The target is a DUF3006 family protein from Planococcaceae.

Target sequence: MRDTMTKYTIDRMEDGYYVLLDREDEEQEWLLPVTAVIGDVEEGDIVSVTVCETEENRTYELTRHEEERKAQEDYVRQLLEKLQKKNKKDV

Starting nanobody, numbered sequentially like the target: QVQLQESGGGLVQAGGSLRLSCVASGRIPGTSLMVWFRQAPGKERKFVAAIYGRREYYAESVKGRFTISRDNAKNTVHLQMNSLKPEDTAVYYCHSVSPLKGSEYWGKGTQVTVSS

Folding the sequences together gives this model.
């Protein structure tokens, strides 16, 4: 059975909410109240979300995907090196 | 479709300061790579500064004089330029790169002219 869990990037914290962006469609925002979030996360983290409902409470357990975050940081570092090398190269 | 618009350019005397802004017309993720480039007449476009998340990067020629910053809530990137020199005269371009999709967007540029 194929894993289809959607992953999100924590884009920012605004007005008491985390704003999560769907990594497959970054125009799709998901606002999670900070007080309902379980997990030690920060802006830039790549996470999956488990929705936990008990009685009338809803909480969100955020799981960090550190390997994927590191791979993205490495890719950005490579892009920056390429962009900076253009300063040294003539036409 | 995202469009980038720079503002804040103009004529300033050497030693002066300018603050450039780049506003996006559509949502750009806060984790996108945002870059300032500049192009002097007759020269190639050159890297100036970049911001990714909370990390800032600068060309050696501008370190200590320029500061890049980002306001994700306002979908805006700034370049504070202090201690300006005639060599900083150029059209300054805002550039966005999505690390996830590889999408790239360019602004139309804003002219900065530093007179001695």
């Amino acid at each position: 059975m194929r894993d289809t869990m959607t992953k999100y990037t924590i884009d920012r914290m605004e007005d008491g909410y985390y704003v999560l962006l769907d990594r497959e469609d970054e125009e799709q925002e998901w606002l999670l109240p900070v007080t309902a979030v379980i997990g030690d996360v920060e802006e830039g983290d790549i996470v999956s979300v488990t929705v936990c409902e008990t009685e009338e409470n809803r909480t969100y357990e955020l799981t960090r995907h550190e390997e994927e975050r590191k791979a993205q940081e490495d890719y950005v570092r490579q892009l920056l090196e390429k962009l900076q090398k253009k300063n040294k190269k003539d036409v | 479709q995202v469009q980038l618009q720079e503002s804040g350019g103009g004529l300033v005397q050497a030693g002066g300061s300018l603050r450039l802004s780049c506003v996006a017309s559509g949502r750009i993720p806060g984790t996108s790579l945002m870059v300032w480039f500049r192009q002097a007449p007759g020269k190639e476009r050159k890297f100036v500064a970049a911001i990714y998340g909370r990390r800032e990067y600068y060309a050696e020629s501008v370190k200590g004089r320029f500061t890049i910053s980002r306001d994700n809530a306002k979908n805006t990137v700034h370049l504070q330029m202090n201690s300006l020199k005639p060599e900083d005269t150029a059209v300054y371009y805002c550039h966005s790169v999505s690390p996830l999709k590889g999408s790239e967007y360019w602004g139309k540029g804003t002219q900065v002219t530093v007179s001695s």

Every structure and binding effect described here is a computed prediction, not a measurement.

## Positions 30 and 99

What do G30K in CDR1 and P99L in CDR3 do together? Computed binding is about unchanged, so the starting design remains the incumbent. K30 keeps the backbone hydrogen bond to target D11 and adds a salt bridge to target E43, while L99 still touches target V76 but loses Y75. Gain and loss may cancel.

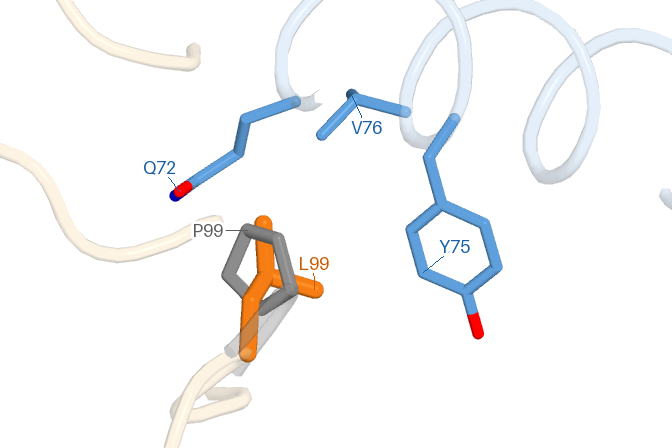
P99L near target Q72, Y75 and V76, with the old side chain gray, the new one orange and target residues blue. Here and below, any dashes link polar atoms that lie close in one sampled model; the discussion ignores those that don't recur across predictions.

## Glutamine at 31

How does T31Q fare in CDR1? It scores far above the incumbent and replaces it. Threonine rests against target T9; glutamine keeps that contact, reaches target G44 and forms hydrogen bonds with target D11 that involve the backbone. The longer polar side chain probably anchors the loop to this strand.

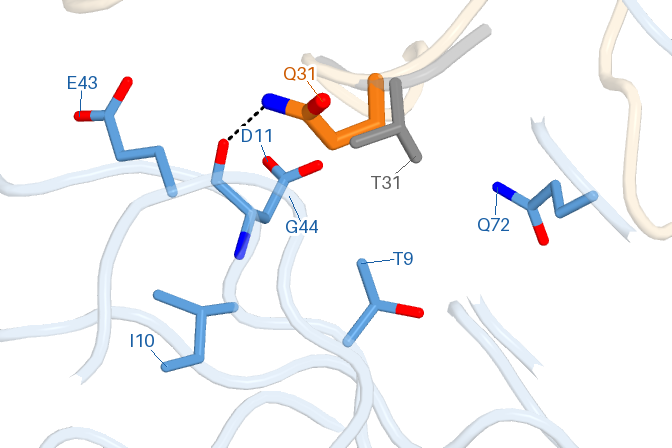
T31Q beside target T9, D11 and G44.

## Asparagine at 31

Can Q31N do the same job? Computed binding goes down sharply, and Q31 stays. Asparagine offers the same amide on a chain one carbon shorter. It touches target T9 but loses G44 and the bonds to D11, suggesting that reach matters.

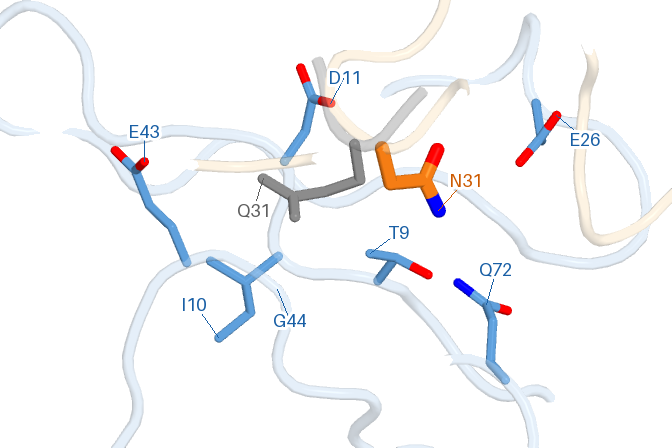
Q31N beside target T9, D11 and G44.

## Positions 100 and 102

What follows from L100N and G102K in CDR3? The calculation favors the pair, and this variant becomes the incumbent. Leucine merely lies against target R23 and E26, whereas N100 hydrogen-bonds to both and to the R23 backbone, as suits a charged patch. K102 meets target Y75, where glycine had no lasting contact. Either edit, or both, could be responsible.

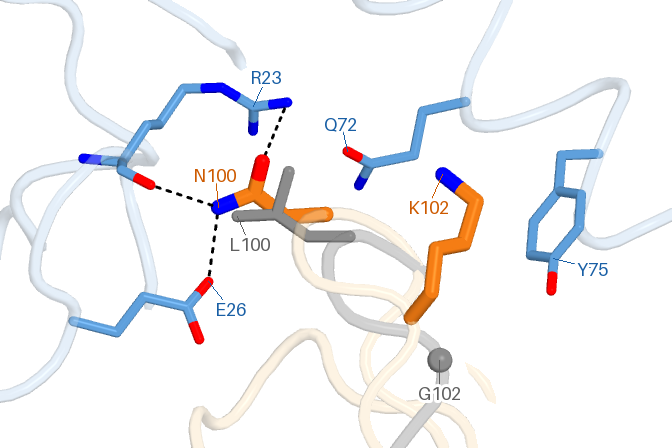
L100N and G102K with target R23, E26 and Y75.

## Tryptophan at 100

Is there a place for N100W? It scores below the incumbent, which keeps N100. Tryptophan still lies against target R23 and bonds to its backbone, but the hydrogen bonds to the R23 and E26 side chains disappear. Bulk seems a poor substitute for polar pairing here.

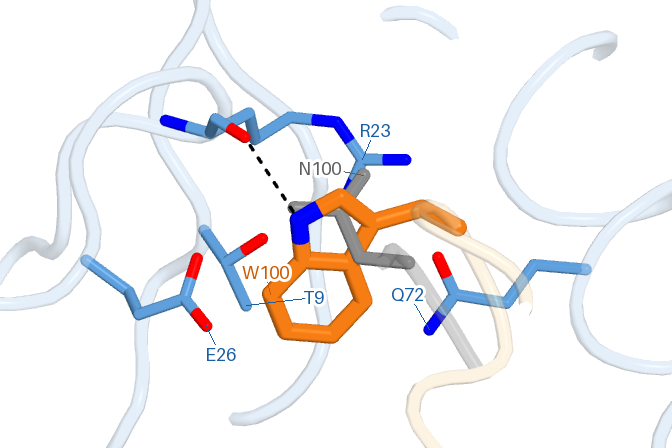
N100W near target R23 and E26.

## Aspartate at 58

Does Y58D in CDR2 matter? It is predicted to be harmless but no help, and is not kept. Both side chains only graze target Q84, so there is probably little to gain or lose.

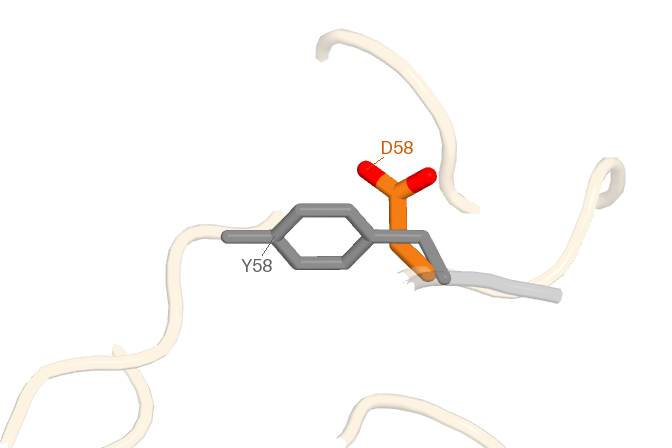
Y58D, with no target residue close enough to be drawn.

## Positions 57 and 98

What about Y57N in CDR2 with S98T in CDR3? Computed binding holds level, and the incumbent stays. N57 leans on target L80 as tyrosine did, and T98, like serine, only brushes target E26. The aromatic ring at 57 appears dispensable in this pairing.

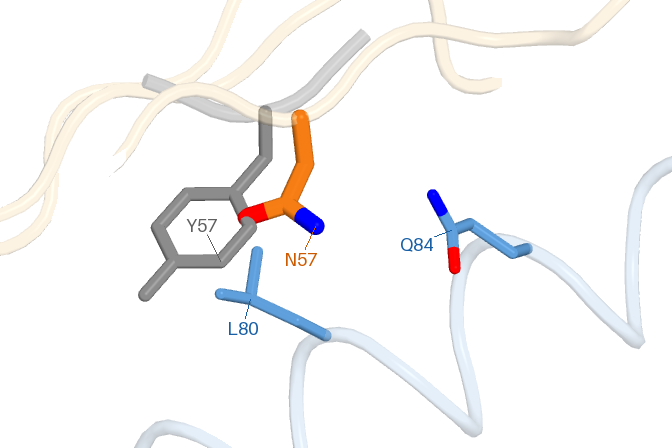
Y57N near target L80 and Q84.

## Arginine at 29

How does P29R in CDR1 turn out? The calculation disfavors it, so proline stays. Arginine keeps the contact with target L21 and gains a salt bridge to target E29 and a hydrogen bond to the target's E26 backbone. It also brings positive charge close to target R12, a repulsion that may outweigh those gains.

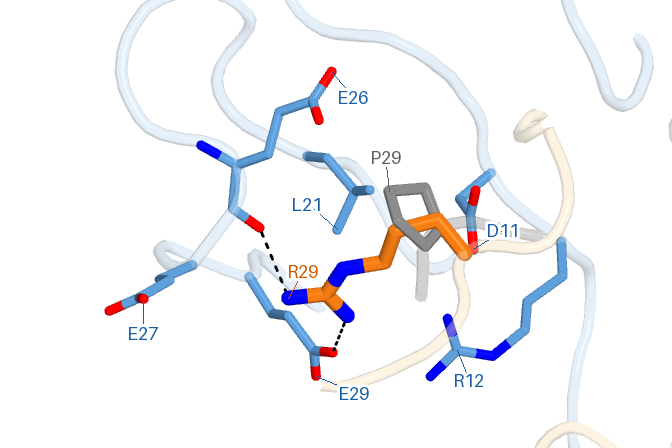
P29R among target R12, L21, E26 and E29.

## Three edits in CDR3

What happens with P99N, N100S and K102L? The variant scores below the incumbent and is dropped. N99 bonds to target R23 and Q72 but gives up proline's contacts with Y75 and V76. S100 bonds to target E26 but no longer to R23, and L102 moves from target Y75 to E24 and E26. Binder L33 also loses target L79 and L80. A weaker hold on the helix may be the cost, though no single edit can be blamed.

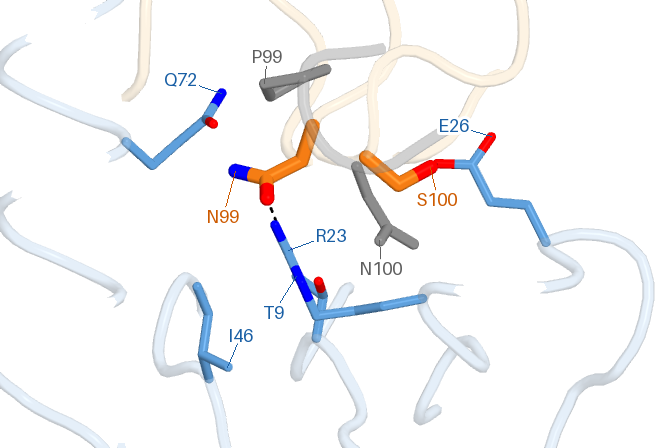
P99N and N100S near target R23, E26 and Q72, with the old binder laid onto the new pose.

## Lysine at 27

Does R27K change anything in CDR1? Computed binding hardly moves, and R27 remains. Lysine preserves the positive charge, and with it both the salt bridge to target E29 and the unfavorable closeness to target R12.

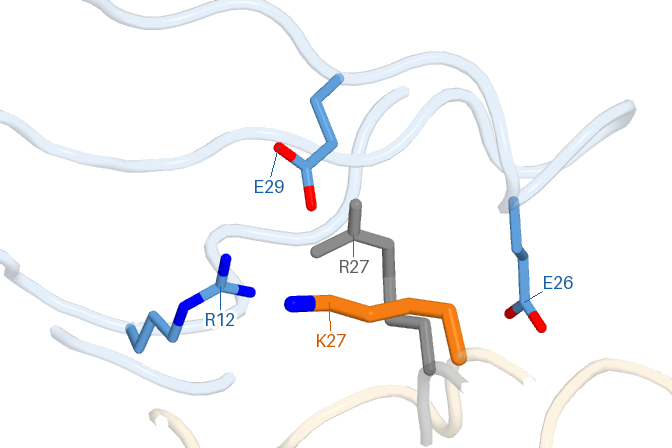
R27K with target R12 and E29.

## Serines at 30 and 31

How do G30S and Q31S work as a pair? They are predicted to be harmful, and neither is kept. S30 adds hydrogen bonds to target D11, but S31 loses glutamine's bonds to D11 and its contact with G44, scarcely reaching the target. This fits a need for length at 31, although the edits are not separated.

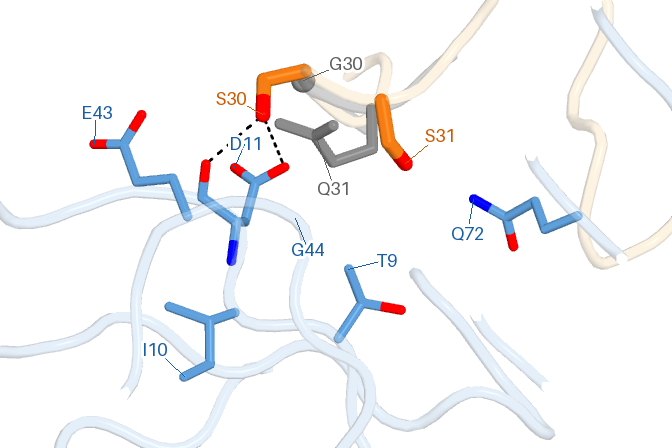
G30S and Q31S near target T9, D11 and G44.

## Positions 33 and 99

What comes of L33F in CDR1 with P99A? The variant scores far below the incumbent and is discarded. F33 keeps leucine's contacts with target V76, L79 and L80 and adds L83. A99 trades proline's packing against target Q72, Y75 and V76 for backbone bonds to E26 and Q72, while binder Y52 loses target E73. The larger ring, the missing proline or both may unsettle the fit along the helix.

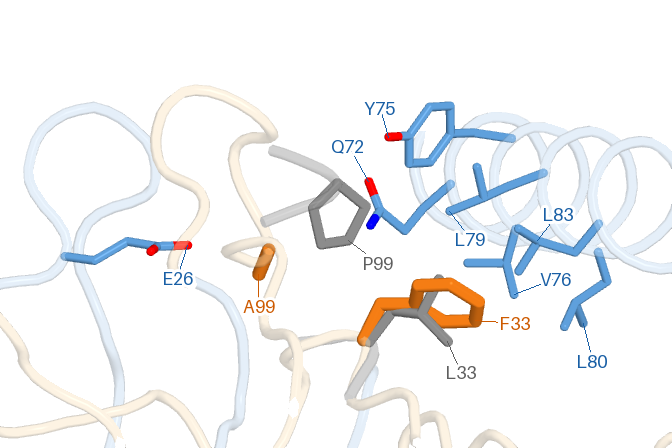
L33F and P99A with target Q72, Y75, V76, L79, L80 and L83.

## Positions 30, 32 and 98

Where do G30S, S32N and S98N lead? Computed binding goes up, and all three pass into the new incumbent. S30 keeps glycine's backbone bond to target D11, adds a side-chain bond, and nestles against D11 and R12, this time with Q31 intact. N98 hydrogen-bonds to target E26, which serine only skimmed. Position 32 has no persistent target contact before or after. The added bonds plausibly help, but the credit cannot be divided.

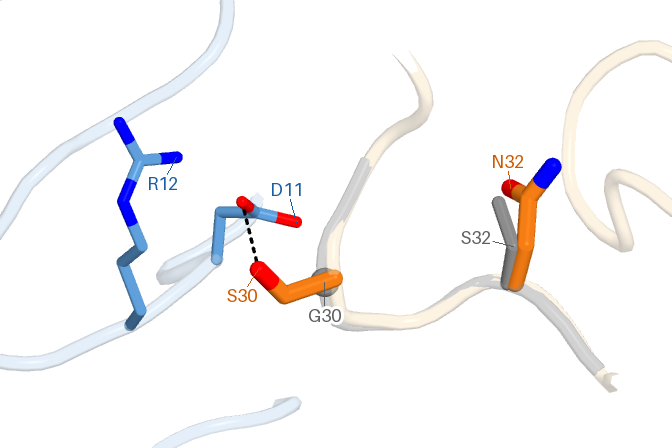
G30S and S32N near target D11 and R12.

## Positions 29 and 33

What is the effect of P29K with L33M? The variant scores level with the incumbent, which stays. K29 keeps target L21 and forms a salt bridge with target E27, without the approach to R12 that arginine made. M33 holds target L79 and L80 but loses V76. Binder Q31 loses target D11 and bonds to target R69, while binder S30 gains a bond to the D11 backbone, perhaps compensating.

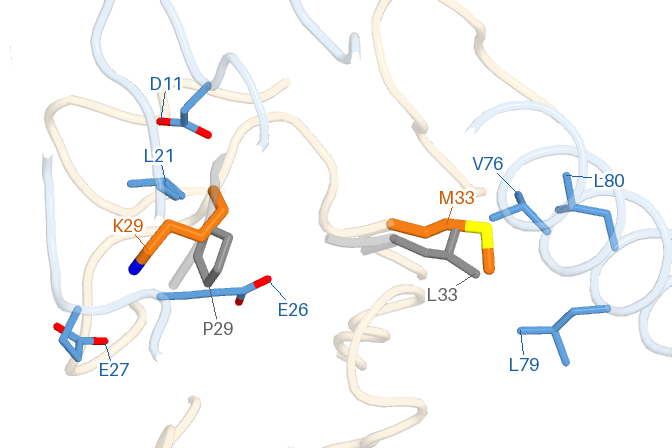
P29K and L33M with target L21, E27, V76, L79 and L80.

## Positions 31 and 100

How are Q31E and N100Q received? The calculation strongly disfavors them, leaving the incumbent in place. E31 touches target T9 and G44 and bonds to Q72, but loses D11. Glutamate has glutamine's length, yet its side chain cannot donate a hydrogen bond and carries negative charge toward an acidic patch. Q100 keeps its bonds to target R23 but loses E26. Both changes may contribute.

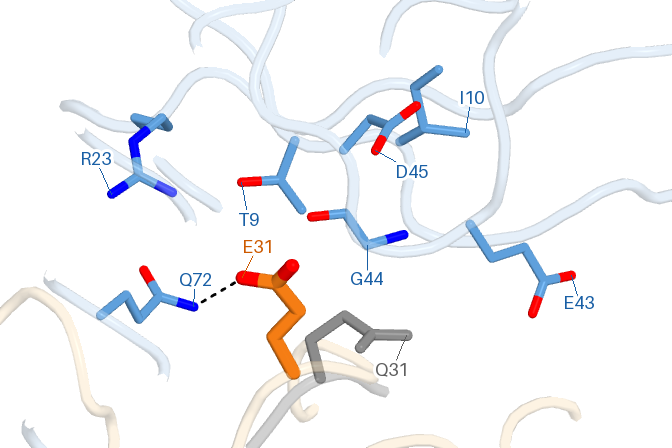
Q31E near target T9, E43, G44 and Q72.

## Positions 27, 33 and 99

What do R27F, L33P and P99S produce? Computed binding drops steeply, and none is adopted. F27 touches target L21 and removes the like charge near R12. P33, however, keeps only target V76, losing L79 and L80. S99 stays against target Y75 and hydrogen-bonds to Q72, and binder Y52 loses its bond to target E73. Reduced hydrophobic coverage of the helix is a plausible cause, though no edit is isolated.

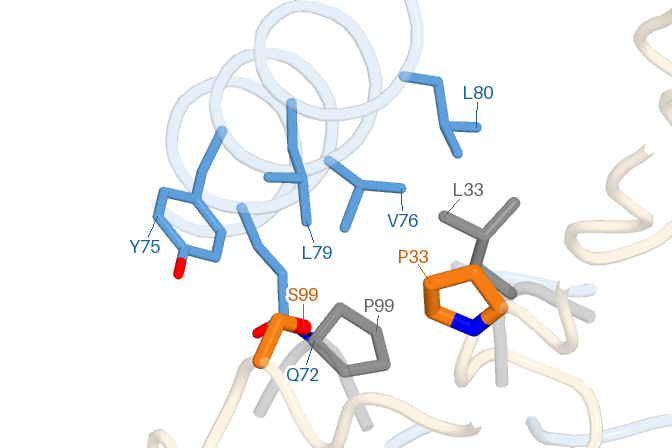
L33P and P99S along target Q72, Y75, V76, L79 and L80.

## The resulting design

The best design carries G30S, T31Q, S32N, S98N, L100N and G102K. It scores far above the start, and its interface is predicted with confidence.

Final sequence: QVQLQESGGGLVQAGGSLRLSCVASGRIPSQNLMVWFRQAPGKERKFVAAIYGRREYYAESVKGRFTISRDNAKNTVHLQMNSLKPEDTAVYYCHSVNPNKKSEYWGKGTQVTVSS

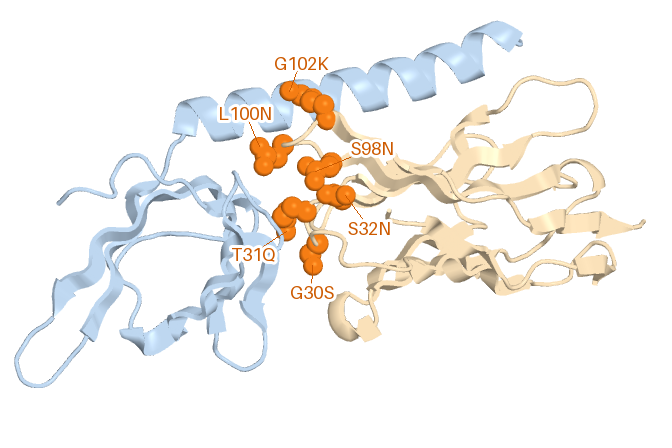
The final complex, with the target pale blue, the binder pale orange and side chains that differ from the start as orange spheres.

What does this target want from a binder? At the strand around target D11, the predictions favor a long, neutral hydrogen-bonding side chain at binder position 31. Glutamine there has the clearest support of any edit, and serine at 30 can accompany it. Against target R23 and E26, they favor compact amides, with N100 and N98 each arriving alongside other edits.

Along the target helix, the favored design keeps hydrophobic contact: binder L33 covers V76, L79 and L80, binder F37 and F47 meet L83, and binder P99 and K102 lie against Y75. Binder Y52 and R55 supply polar partners for target E73. Binder positions 57 and 58 appear tolerant, as does lysine at 27.

The predictions argue against shortening residue 31, tryptophan at 100 and arginine at 29. With less certainty, because the edits come in groups, they also disfavor glutamate at 31, phenylalanine or proline at 33, and small or polar replacements for P99.